Q: The target is a GCN5 family acetyltransferase from Enterobacterales: MPEEKQSIHLRPMIERDLPAAFGLSQQARWPHRLEDWQQAWGLGMGVVAVANGETVGTALRWLWGANRATLGLVIVDERHRGQGIAREMVQTLMAPLTDHQLHLVATEQGKPLYQQLGFIEQGQLAQHQCRELPARDAVPLPEDVTLRPASPQDLPTLAELDFAACGMRRQPLLETLLSSAGQALVLERQGIAVGFAVRRCFGHGNMIGPVIAPDMASAVGLIDALCRPCTGQFVRIDTPQANSLGPWLVERGLPSVDTPAIMVRGAPHRPDPASVQTFALFSQALS

The starting design is an 87-residue minibinder: MDWDDYEDDESLLKHLEEEDRKLWKQIVRRLKHSDSKQLSKEAVMLMFMLMHYAQRVEDDEDEEDNEKIKERVRKSMKQLLKKLEKQ

The two are predicted to dock like this:
Amino acid sequence: MPEEKQSIHLRPMIERDLPAAFGLSQQARWPHRLEDWQQAWGLGMGVVAVANGETVGTALRWLWGANRATLGLVIVDERHRGQGIAREMVQTLMAPLTDHQLHLVATEQGKPLYQQLGFIEQGQLAQHQCRELPARDAVPLPEDVTLRPASPQDLPTLAELDFAACGMRRQPLLETLLSSAGQALVLERQGIAVGFAVRRCFGHGNMIGPVIAPDMASAVGLIDALCRPCTGQFVRIDTPQANSLGPWLVERGLPSVDTPAIMVRGAPHRPDPASVQTFALFSQALS
Amino acid sequence: MDWDDYEDDESLLKHLEEEDRKLWKQIVRRLKHSDSKQLSKEAVMLMFMLMHYAQRVEDDEDEEDNEKIKERVRKSMKQLLKKLEKQ
């Protein structure tokens, strides 16, 4: 095996690598479409591992302000696993980020690697989904809130709500979501935006996230409103277990199908309990 | 790895001062003749440091922080070049 290991090298990922990266995610049975890879790539950067002219690994990162980043889409071809390739790729992406808080969502298999790289498990994420969303009675909003469609003028306000919830400055992501064909809703209290949520295409159908809200009743109302047009369709919601949304999602017909670990290097963000929280992620890779 | 692709790569170099661009080009020229896999890996890590700096400048991040990052990159380039010169 020394000859194979000696032929492996890393280089910056380029756009022409996206079909090969997509192929690796298909081998891993991940749900990503090529369009999902294109979106994620356009917001971040990556590294590829190359063996004998073939792409055998990917890893990507996203910078969310001056000192925050997420990592994800870390995949090694099944024939090349166990050779330290994932570690080398992640270490390469991390090398310039010495003063950053880093956030990722780890499979059980990946958890030991990230622990060795200084990541600490902060909790679990619950992936909830259904192939055909059942019909359910509408959930009333809390008395003092209303919903409206988001518009591009909302971008600065939504960016501040997002930052309050997750500690990341994700204006480029939010701008993309507000300008795309998906649906975004703003939650208002007395004319002031106090939360928001987005539905978009991802993988097998509809994904709801981010969901940023001041409390669970508000989060439920946002999710229910975004789910209304999705009866009979695929829906996925990835929620941190700590916010206790999971039992409600199960009742609405979305069982939990996976519970990967939320892992952080550096001081975790702890939102003010009197402010807003993340009730659903945009994605495991981008948070 | 074909180091010729990176000698004049503006995605790495476009925000560097002339003396720093010169350091990188010297590193690449020596890497073309080096058999060291460890020094090649160090150069790849340096490429990601260069890309990070370029991104921060393009994103209009804090100038004082950018200067500190530039100083770190320069130091890393000088250290790597010194290792390459000992071969």
């Amino acid at each position: 095996m020394p000859e194979e290991k000696q032929s492996i090298h890393l280089r910056p990922m380029i756009e022409r690598d996206l079909p090969a990266a997509f192929g690796l995610s298909q081998q891993a049975r991940w749900p990503h479409r090529l369009e999902d890879w294109q979106q994620a790539w356009g917001l971040g950067m990556g590294v590829v591992a190359v063996a004998n002219g073939e792409t055998v690994g990917t890893a990507l990162r996203w910078l969310w302000g001056a000192n925050r980043a997420t990592l994800g889409l870390v995949i090694v071809d099944e024939r090349h696993r166990g050779q330290g390739i994932a570690r080398e790729m992640v270490q390469t992406l991390m090398a310039p980020l010495t003063d950053h808080q880093l956030h990722l969502v780890a499979t059980e298999q990946g958890k030991p690697l990230y622990q060795q790289l200084g990541f600490i498990e902060q909790g679990q994420l619950a992936q909830h989904q259904c192939r055909e969303l059942p019909a359910r009675d509408a959930v009333p909003l809390p008395e003092d809130v209303t919903l409206r469609p988001a518009s591009p003028q909302d971008l600065p306000t939504l960016a501040e709500l997002d930052f309050a919830a997750c500690g990341m400055r994700r204006q480029p992501l939010l701008e993309t979501l507000l300008s795309s064909a998906g649906q975004a809703l703003v939650l208002e209290r007395q004319g002031i935006a106090v939360g928001f949520a987005v539905r978009r295409c991802f993988g097998h159908g509809n994904m709801i996230g981010p969901v940023i809200a001041p409390d669970m009743a508000s989060a439920v109302g946002l999710i229910d409103a975004l789910c209304r047009p999705c009866t009979g369709q695929f829906v996925r919601i990835d929620t941190p277990q700590a916010n206790s949304l999971g039992p409600w999602l199960v009742e609405r017909g979305l069982p939990s199908v996976d519970t990967p670990a939320i892992m952080v290097r550096g001081a975790p963000h702890r939102p003010d309990p009197a402010s807003v929280q993340t009730f659903a992620l945009f994605s495991q890779a981008l948070s | 790895m074909d180091w010729d692709d990176y000698e004049d790569d503006e995605s790495l170099l476009k925000h560097l001062e002339e003396e720093d661009r010169k350091l990188w080009k010297q590193i690449v020229r020596r890497l073309k003749h080096s058999d060291s896999k460890q020094l090649s890996k160090e150069a790849v890590m340096l490429m990601f440091m260069l890309m990070h700096y370029a991104q921060r400048v393009e994103d209009d991040e804090d100038e004082e922080d950018n200067e500190k990052i530039k100083e770190r990159v320069r130091k890393s380039m000088k250290q790597l070049l010194k290792k390459l010169e000992k071969q």

Where do they meet?

A: The binder's fourth helix lies across target strands carrying Leu10, Pro12 and Val47, a helix carrying Glu88 and Thr92, and a loop at Pro96. Its first helix also reaches target Pro12. Structures and binding outcomes alike are computer predictions, not measurements.

Q: My colleague expects K37Y with K41H to bind more poorly than the starting design. Is that so?

A: Yes, predicted binding is weaker. On the binder's fourth helix, Lys37 rests against target Gln6, whereas Tyr37 only grazes the target. Binder His41 still touches target Glu88 but lacks lysine's salt bridge, which may contribute to the loss.

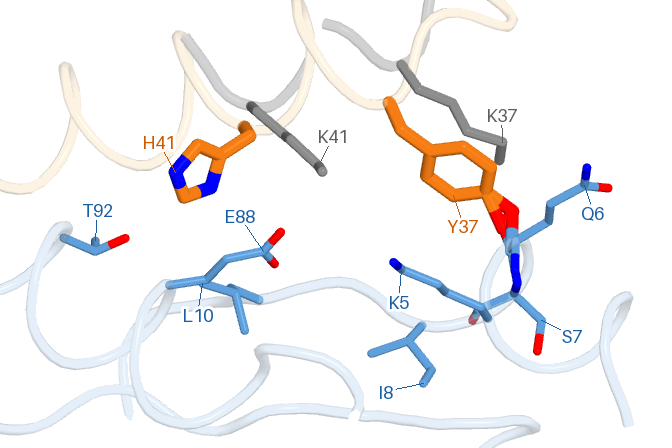
K37Y and K41H near target Gln6 and Glu88, with old side chains gray, new ones orange and target residues blue. The close-ups each come from a single predicted structure, whose polar contacts are dashed; only those that persist from model to model count as bonds in the text.

Q: Is Y6L with M45F tolerated without loss of predicted affinity?

A: No, much is lost. Originally, Tyr6 on the binder's first helix sits against target Pro12, and binder Met45 on the fourth brushes target Thr92. The variant cannot be placed reliably, so no new contacts explain the result.

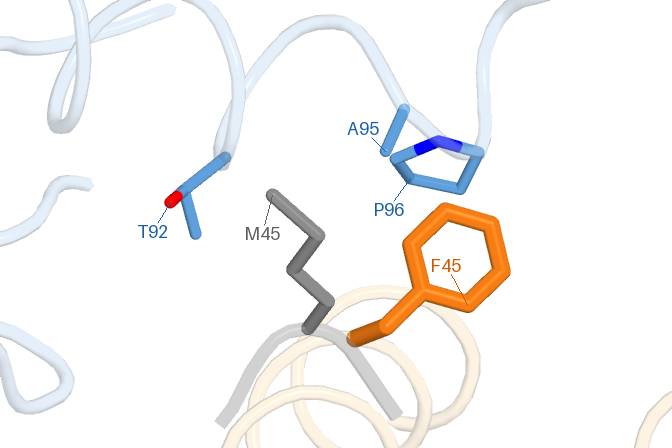
M45F beside target Thr92, Ala95 and Pro96.

Q: Would K37F with R56E be worth keeping?

A: No, modelled binding declines. Binder Phe37 touches a broad patch including target Ile8, Leu10 and Glu88, while position 56, further along that helix, loses its faint contact with target Ala66. The binder shifts and its Phe48 leaves target Arg11 and Pro12, so the new packing may come at the expense of the old.

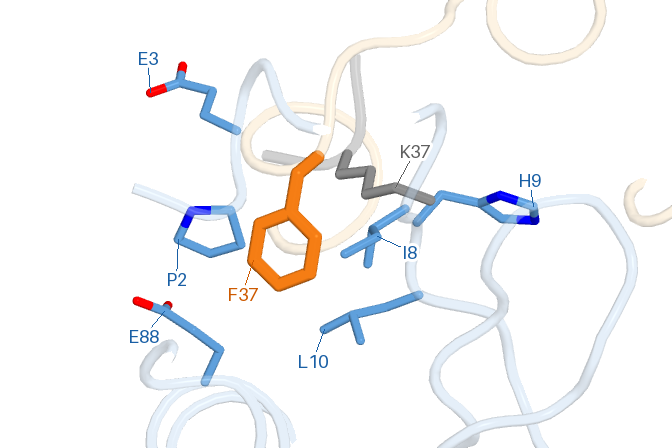
K37F among target Ile8, Leu10 and Glu88, with the old binder laid onto the new pose.

Q: Assess whether F48Y with R72M damages binding.

A: It does; predicted binding suffers badly. Binder Phe48 fills a largely hydrophobic patch including target Pro12, Met45, Val47 and Leu93, while Arg72 on the binder's fifth helix skims the target's Pro96 loop. The variant has no dependable pose, and neither change can be blamed alone.

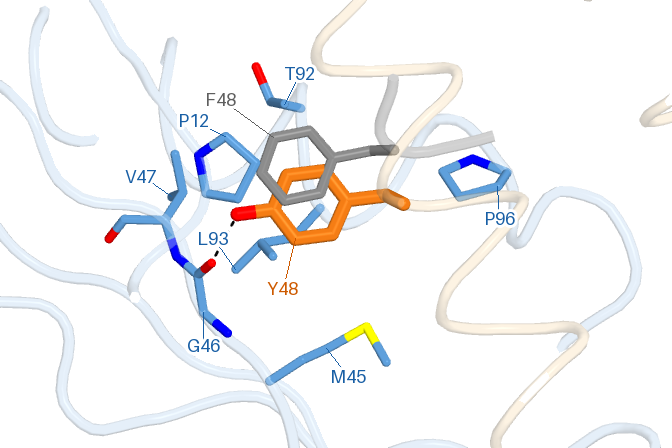
F48Y among target Pro12, Met45, Val47 and Leu93.

Q: Does Y6H with Q55N make a weaker binder?

A: Yes, far weaker in the prediction. The changes replace the binder's tyrosine against target Pro12 and shorten a fourth-helix glutamine that just reaches target Leu63. The variant's placement is uncertain, leaving the cause open.

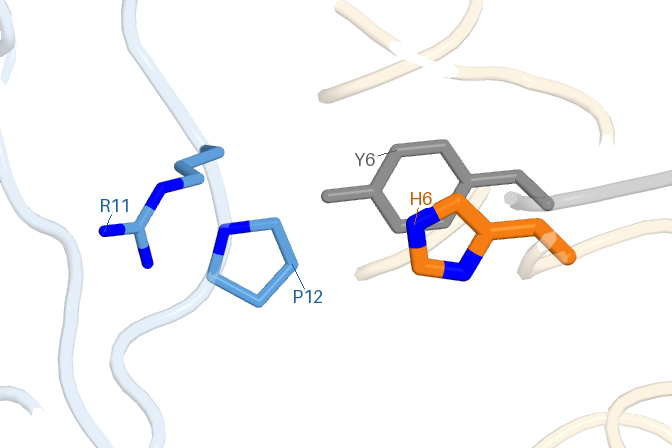
Y6H beside target Arg11 and Pro12.

Q: My colleague expects K37R with R72A to bind more poorly than the running best. Do you agree?

A: Yes, computed binding is poorer. Binder Arg37 keeps the contact with target Gln6, while Ala72 no longer reaches the target's Pro96 loop. Removing that long side chain may be the cost, though the changes are not separated.

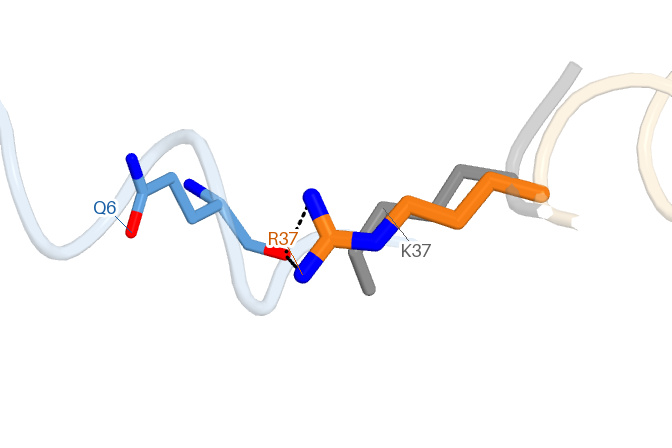
K37R beside target Gln6.

Q: Is D35K with E58Q tolerated?

A: Yes, with predicted affinity about unchanged. Binder loop position 35 stays off the target, and Gln58 on the fourth helix newly grazes target Gly42. The pose shifts, giving binder Asp5 a salt bridge to target Arg16 but separating binder Val44 from target Leu10. Such gains and losses may cancel. The starting design remains the running best.

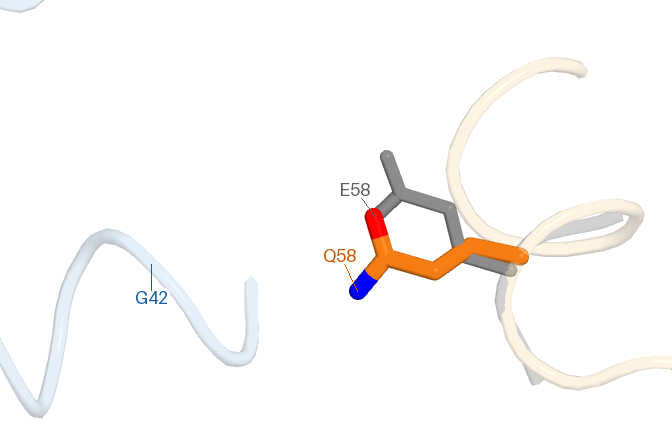
E58Q near target Gly42, with the old binder laid onto the new pose.

Q: If Y6W and M47R were adopted, would they be worth keeping?

A: No, predicted binding falls steeply. Binder Tyr6 and Met47 both lean on target Pro12. A bulkier ring or a charge may suit that nonpolar spot poorly, but there is no trustworthy pose to confirm it.

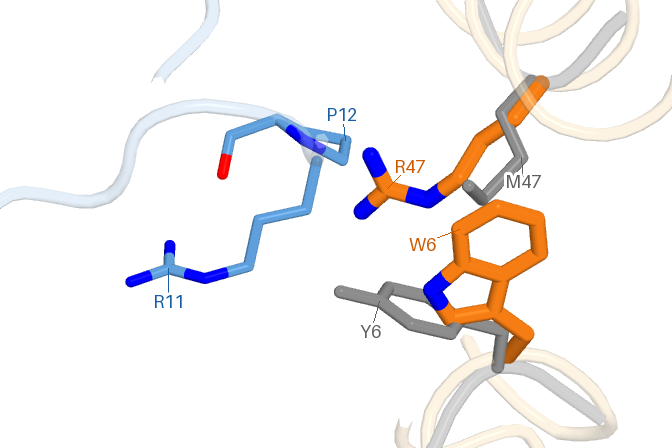
Y6W and M47R near target Arg11 and Pro12, with the variant laid onto the earlier pose.

Q: Assess whether K41Y with M49L harms binding.

A: It does, severely, in the model. Binder Tyr41 touches target Leu10 and hydrogen-bonds to the backbone of Glu88, but the salt bridge is gone. Binder Leu49 meets target Pro96 as methionine did. Both replacements of binder Lys41 so far accompany losses, suggesting that its charge matters.

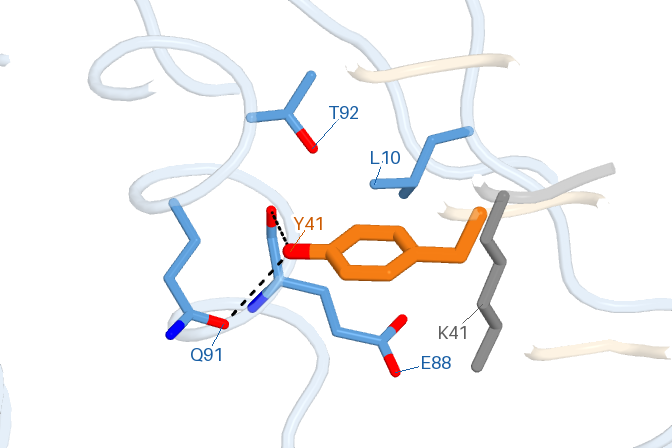
K41Y beside target Leu10, Glu88 and Thr92.

Q: I wonder whether F48L with E61G weakens the binder.

A: Yes, it is predicted to be much weaker. Binder Leu48 keeps part of the hydrophobic patch and gains a backbone hydrogen bond with target Arg61, but loses target Arg11, Pro12 and Gly46. Leucine may be too small here. The binder's loop change E61G also removes a light touch on target Gly65 and Ala66.

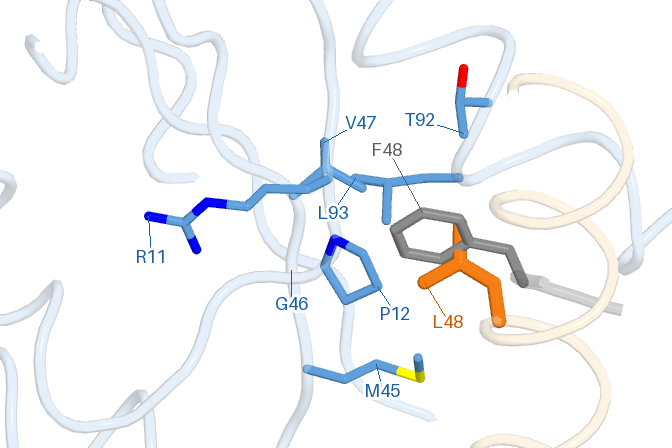
F48L among target Pro12, Met45, Val47 and Leu93.

Q: Is K37R with M45H poorer than the running best, as my colleague suspects?

A: No, it is predicted to bind more strongly. Where binder Met45 only brushed target Thr92, His45 hydrogen-bonds to it and nestles against both it and Ala95. Binder Arg37 now merely grazes target Gln6 and Ile8. A polar ring meeting threonine is the likelier source of the gain, though it is not isolated. Both changes carry forward.

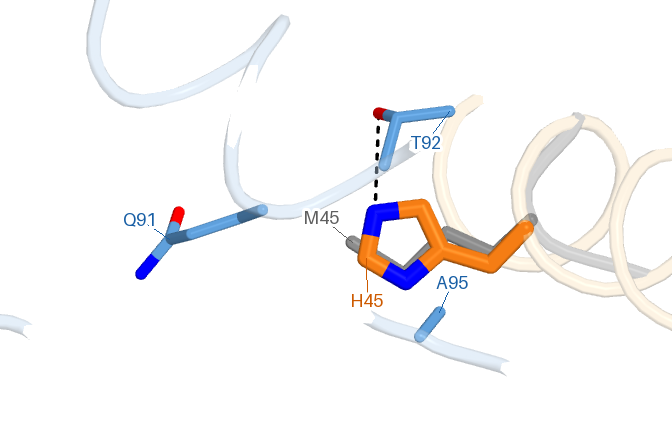
M45H beside target Gln91, Thr92 and Ala95.

Q: Is H52F with Q55E tolerated without loss of predicted affinity?

A: Yes, and predicted affinity even improves. On the binder's fourth helix, His52 touched only target Pro96, whereas Phe52 also reaches Leu63, Leu97 and His100. Binder Glu55 forms a salt bridge with target Arg61, where glutamine had no lasting contact. Hydrophobic packing and charge pairing may both help, and both changes join the running best.

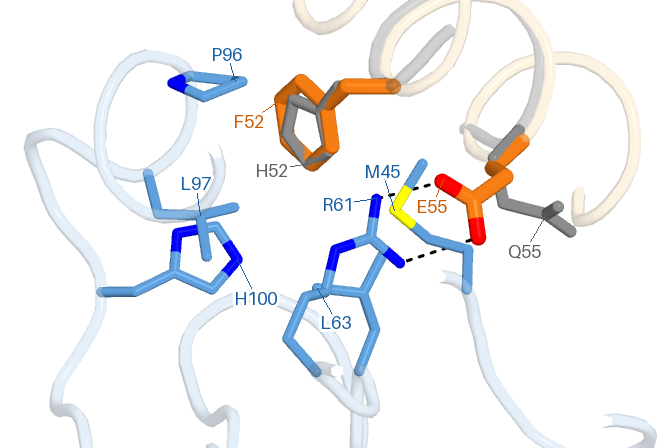
H52F and Q55E near target Arg61, Leu63, Pro96 and Leu97.

Q: Would D4K with F48Y be worth keeping?

A: Not especially; modelled binding barely changes, and neither is kept. Position 4 on the binder's first helix stays off the target. Binder Tyr48 retains most of phenylalanine's packing and hydrogen-bonds to the backbone of target Gly46, while binder Val44 loses target Leu10. Tyrosine fits here, so the earlier loss with F48Y may reflect R72M or the different surrounding sequence.

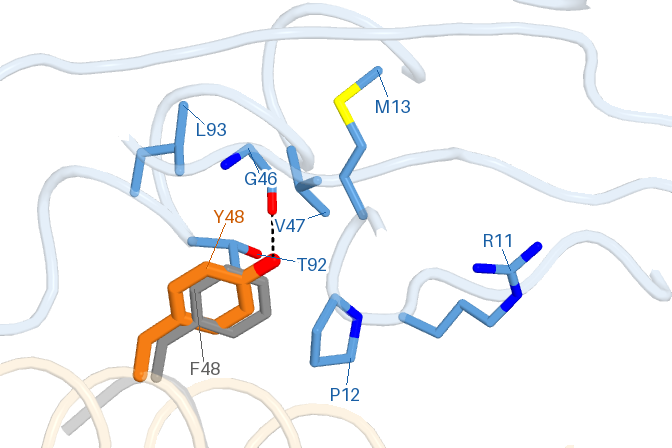
F48Y among target Pro12, Gly46, Val47 and Thr92.

Q: Assess whether V44A with M47A damages binding.

A: It does; predicted binding drops sharply, and no reliable pose emerges. Binder Val44 and Met47 cover target Leu10 and Pro12 respectively. Alanines are probably too short to maintain that hydrophobic packing, though either change could dominate.

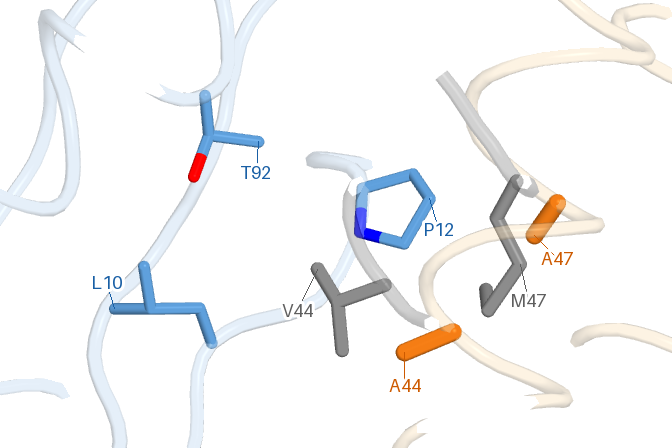
V44A and M47A near target Leu10, Pro12 and Thr92.

Q: Does L46V with F48Y make a weaker binder?

A: Not weaker, just about equivalent in the prediction. Binder position 46 has no steady target contact before or after. Binder Tyr48 again bonds to the backbone of target Gly46, and binder Val44 again loses target Leu10, perhaps an even trade. The running best stands.

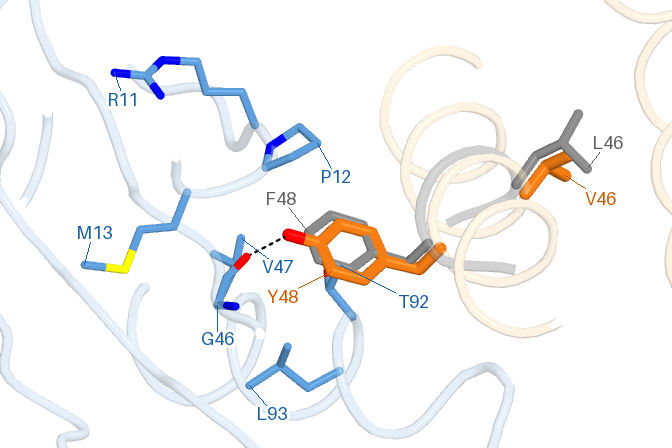
F48Y and L46V, with target Pro12, Gly46, Val47 and Leu93.

Q: My colleague expects R56I with R72A to bind more poorly. Is that true?

A: Yes, predicted binding is far poorer. In the running best, binder Arg56 hydrogen-bonds to target His100 and the backbone of Gly65 and Ala66, while binder Arg72 bonds to the backbone of target Pro96. Neither new side chain can do this: Ile56 just skims target Leu63, and Ala72 loses touch. Binder His45 also loses its bond to target Thr92.

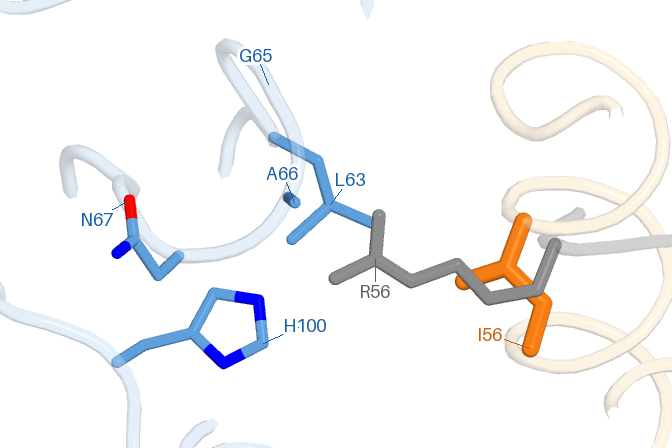
R56I near target Leu63, Gly65, Ala66 and His100.

Q: Is Y6L with R37L tolerated?

A: No, much predicted affinity is lost. Binder Leu6 still meets target Pro12, and Leu37 settles against target Leu10 and Glu88, whereas arginine hardly touched the target. But the binder shifts, and its His45 leaves target Thr92. As with phenylalanine, leucine at position 37 may draw the helix out of place.

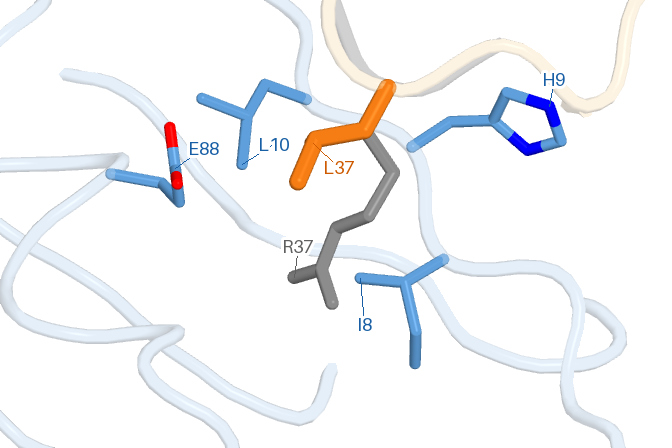
R37L near target Leu10 and Glu88, with the old binder laid onto the new pose.

Q: Which design is best overall?

A: The one carrying K37R, M45H, H52F and Q55E, which has a confidently modelled interface and far better predicted binding than the start: MDWDDYEDDESLLKHLEEEDRKLWKQIVRRLKHSDSRQLSKEAVHLMFMLMFYAERVEDDEDEEDNEKIKERVRKSMKQLLKKLEKQ

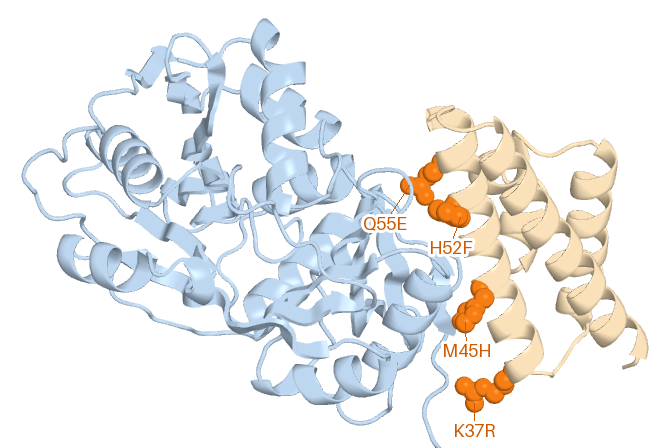
The final complex, with the target pale blue, the binder pale orange and the changed side chains as orange spheres.

Q: What does this target want from a binder?

A: Every variant pairs two changes, so individual preferences are inferred. The predictions favor a hydrophobic face on the binder's fourth helix: Val44, Met47 and Met51 against the target's strands, phenylalanine or tyrosine at 48, and Phe52 against target Leu63 and Leu97. Binder Tyr6 helps cover target Pro12.

Around that face, they favor polar partners: binder Lys41 for target Glu88, binder His45 for target Thr92, binder Glu55 for target Arg61, and binder Arg56 and Arg72 for the target's loop backbones. They disfavor shrinking the central hydrophobic side chains, replacing binder Tyr6 or Lys41, removing those arginines, or putting a large hydrophobic residue at binder position 37.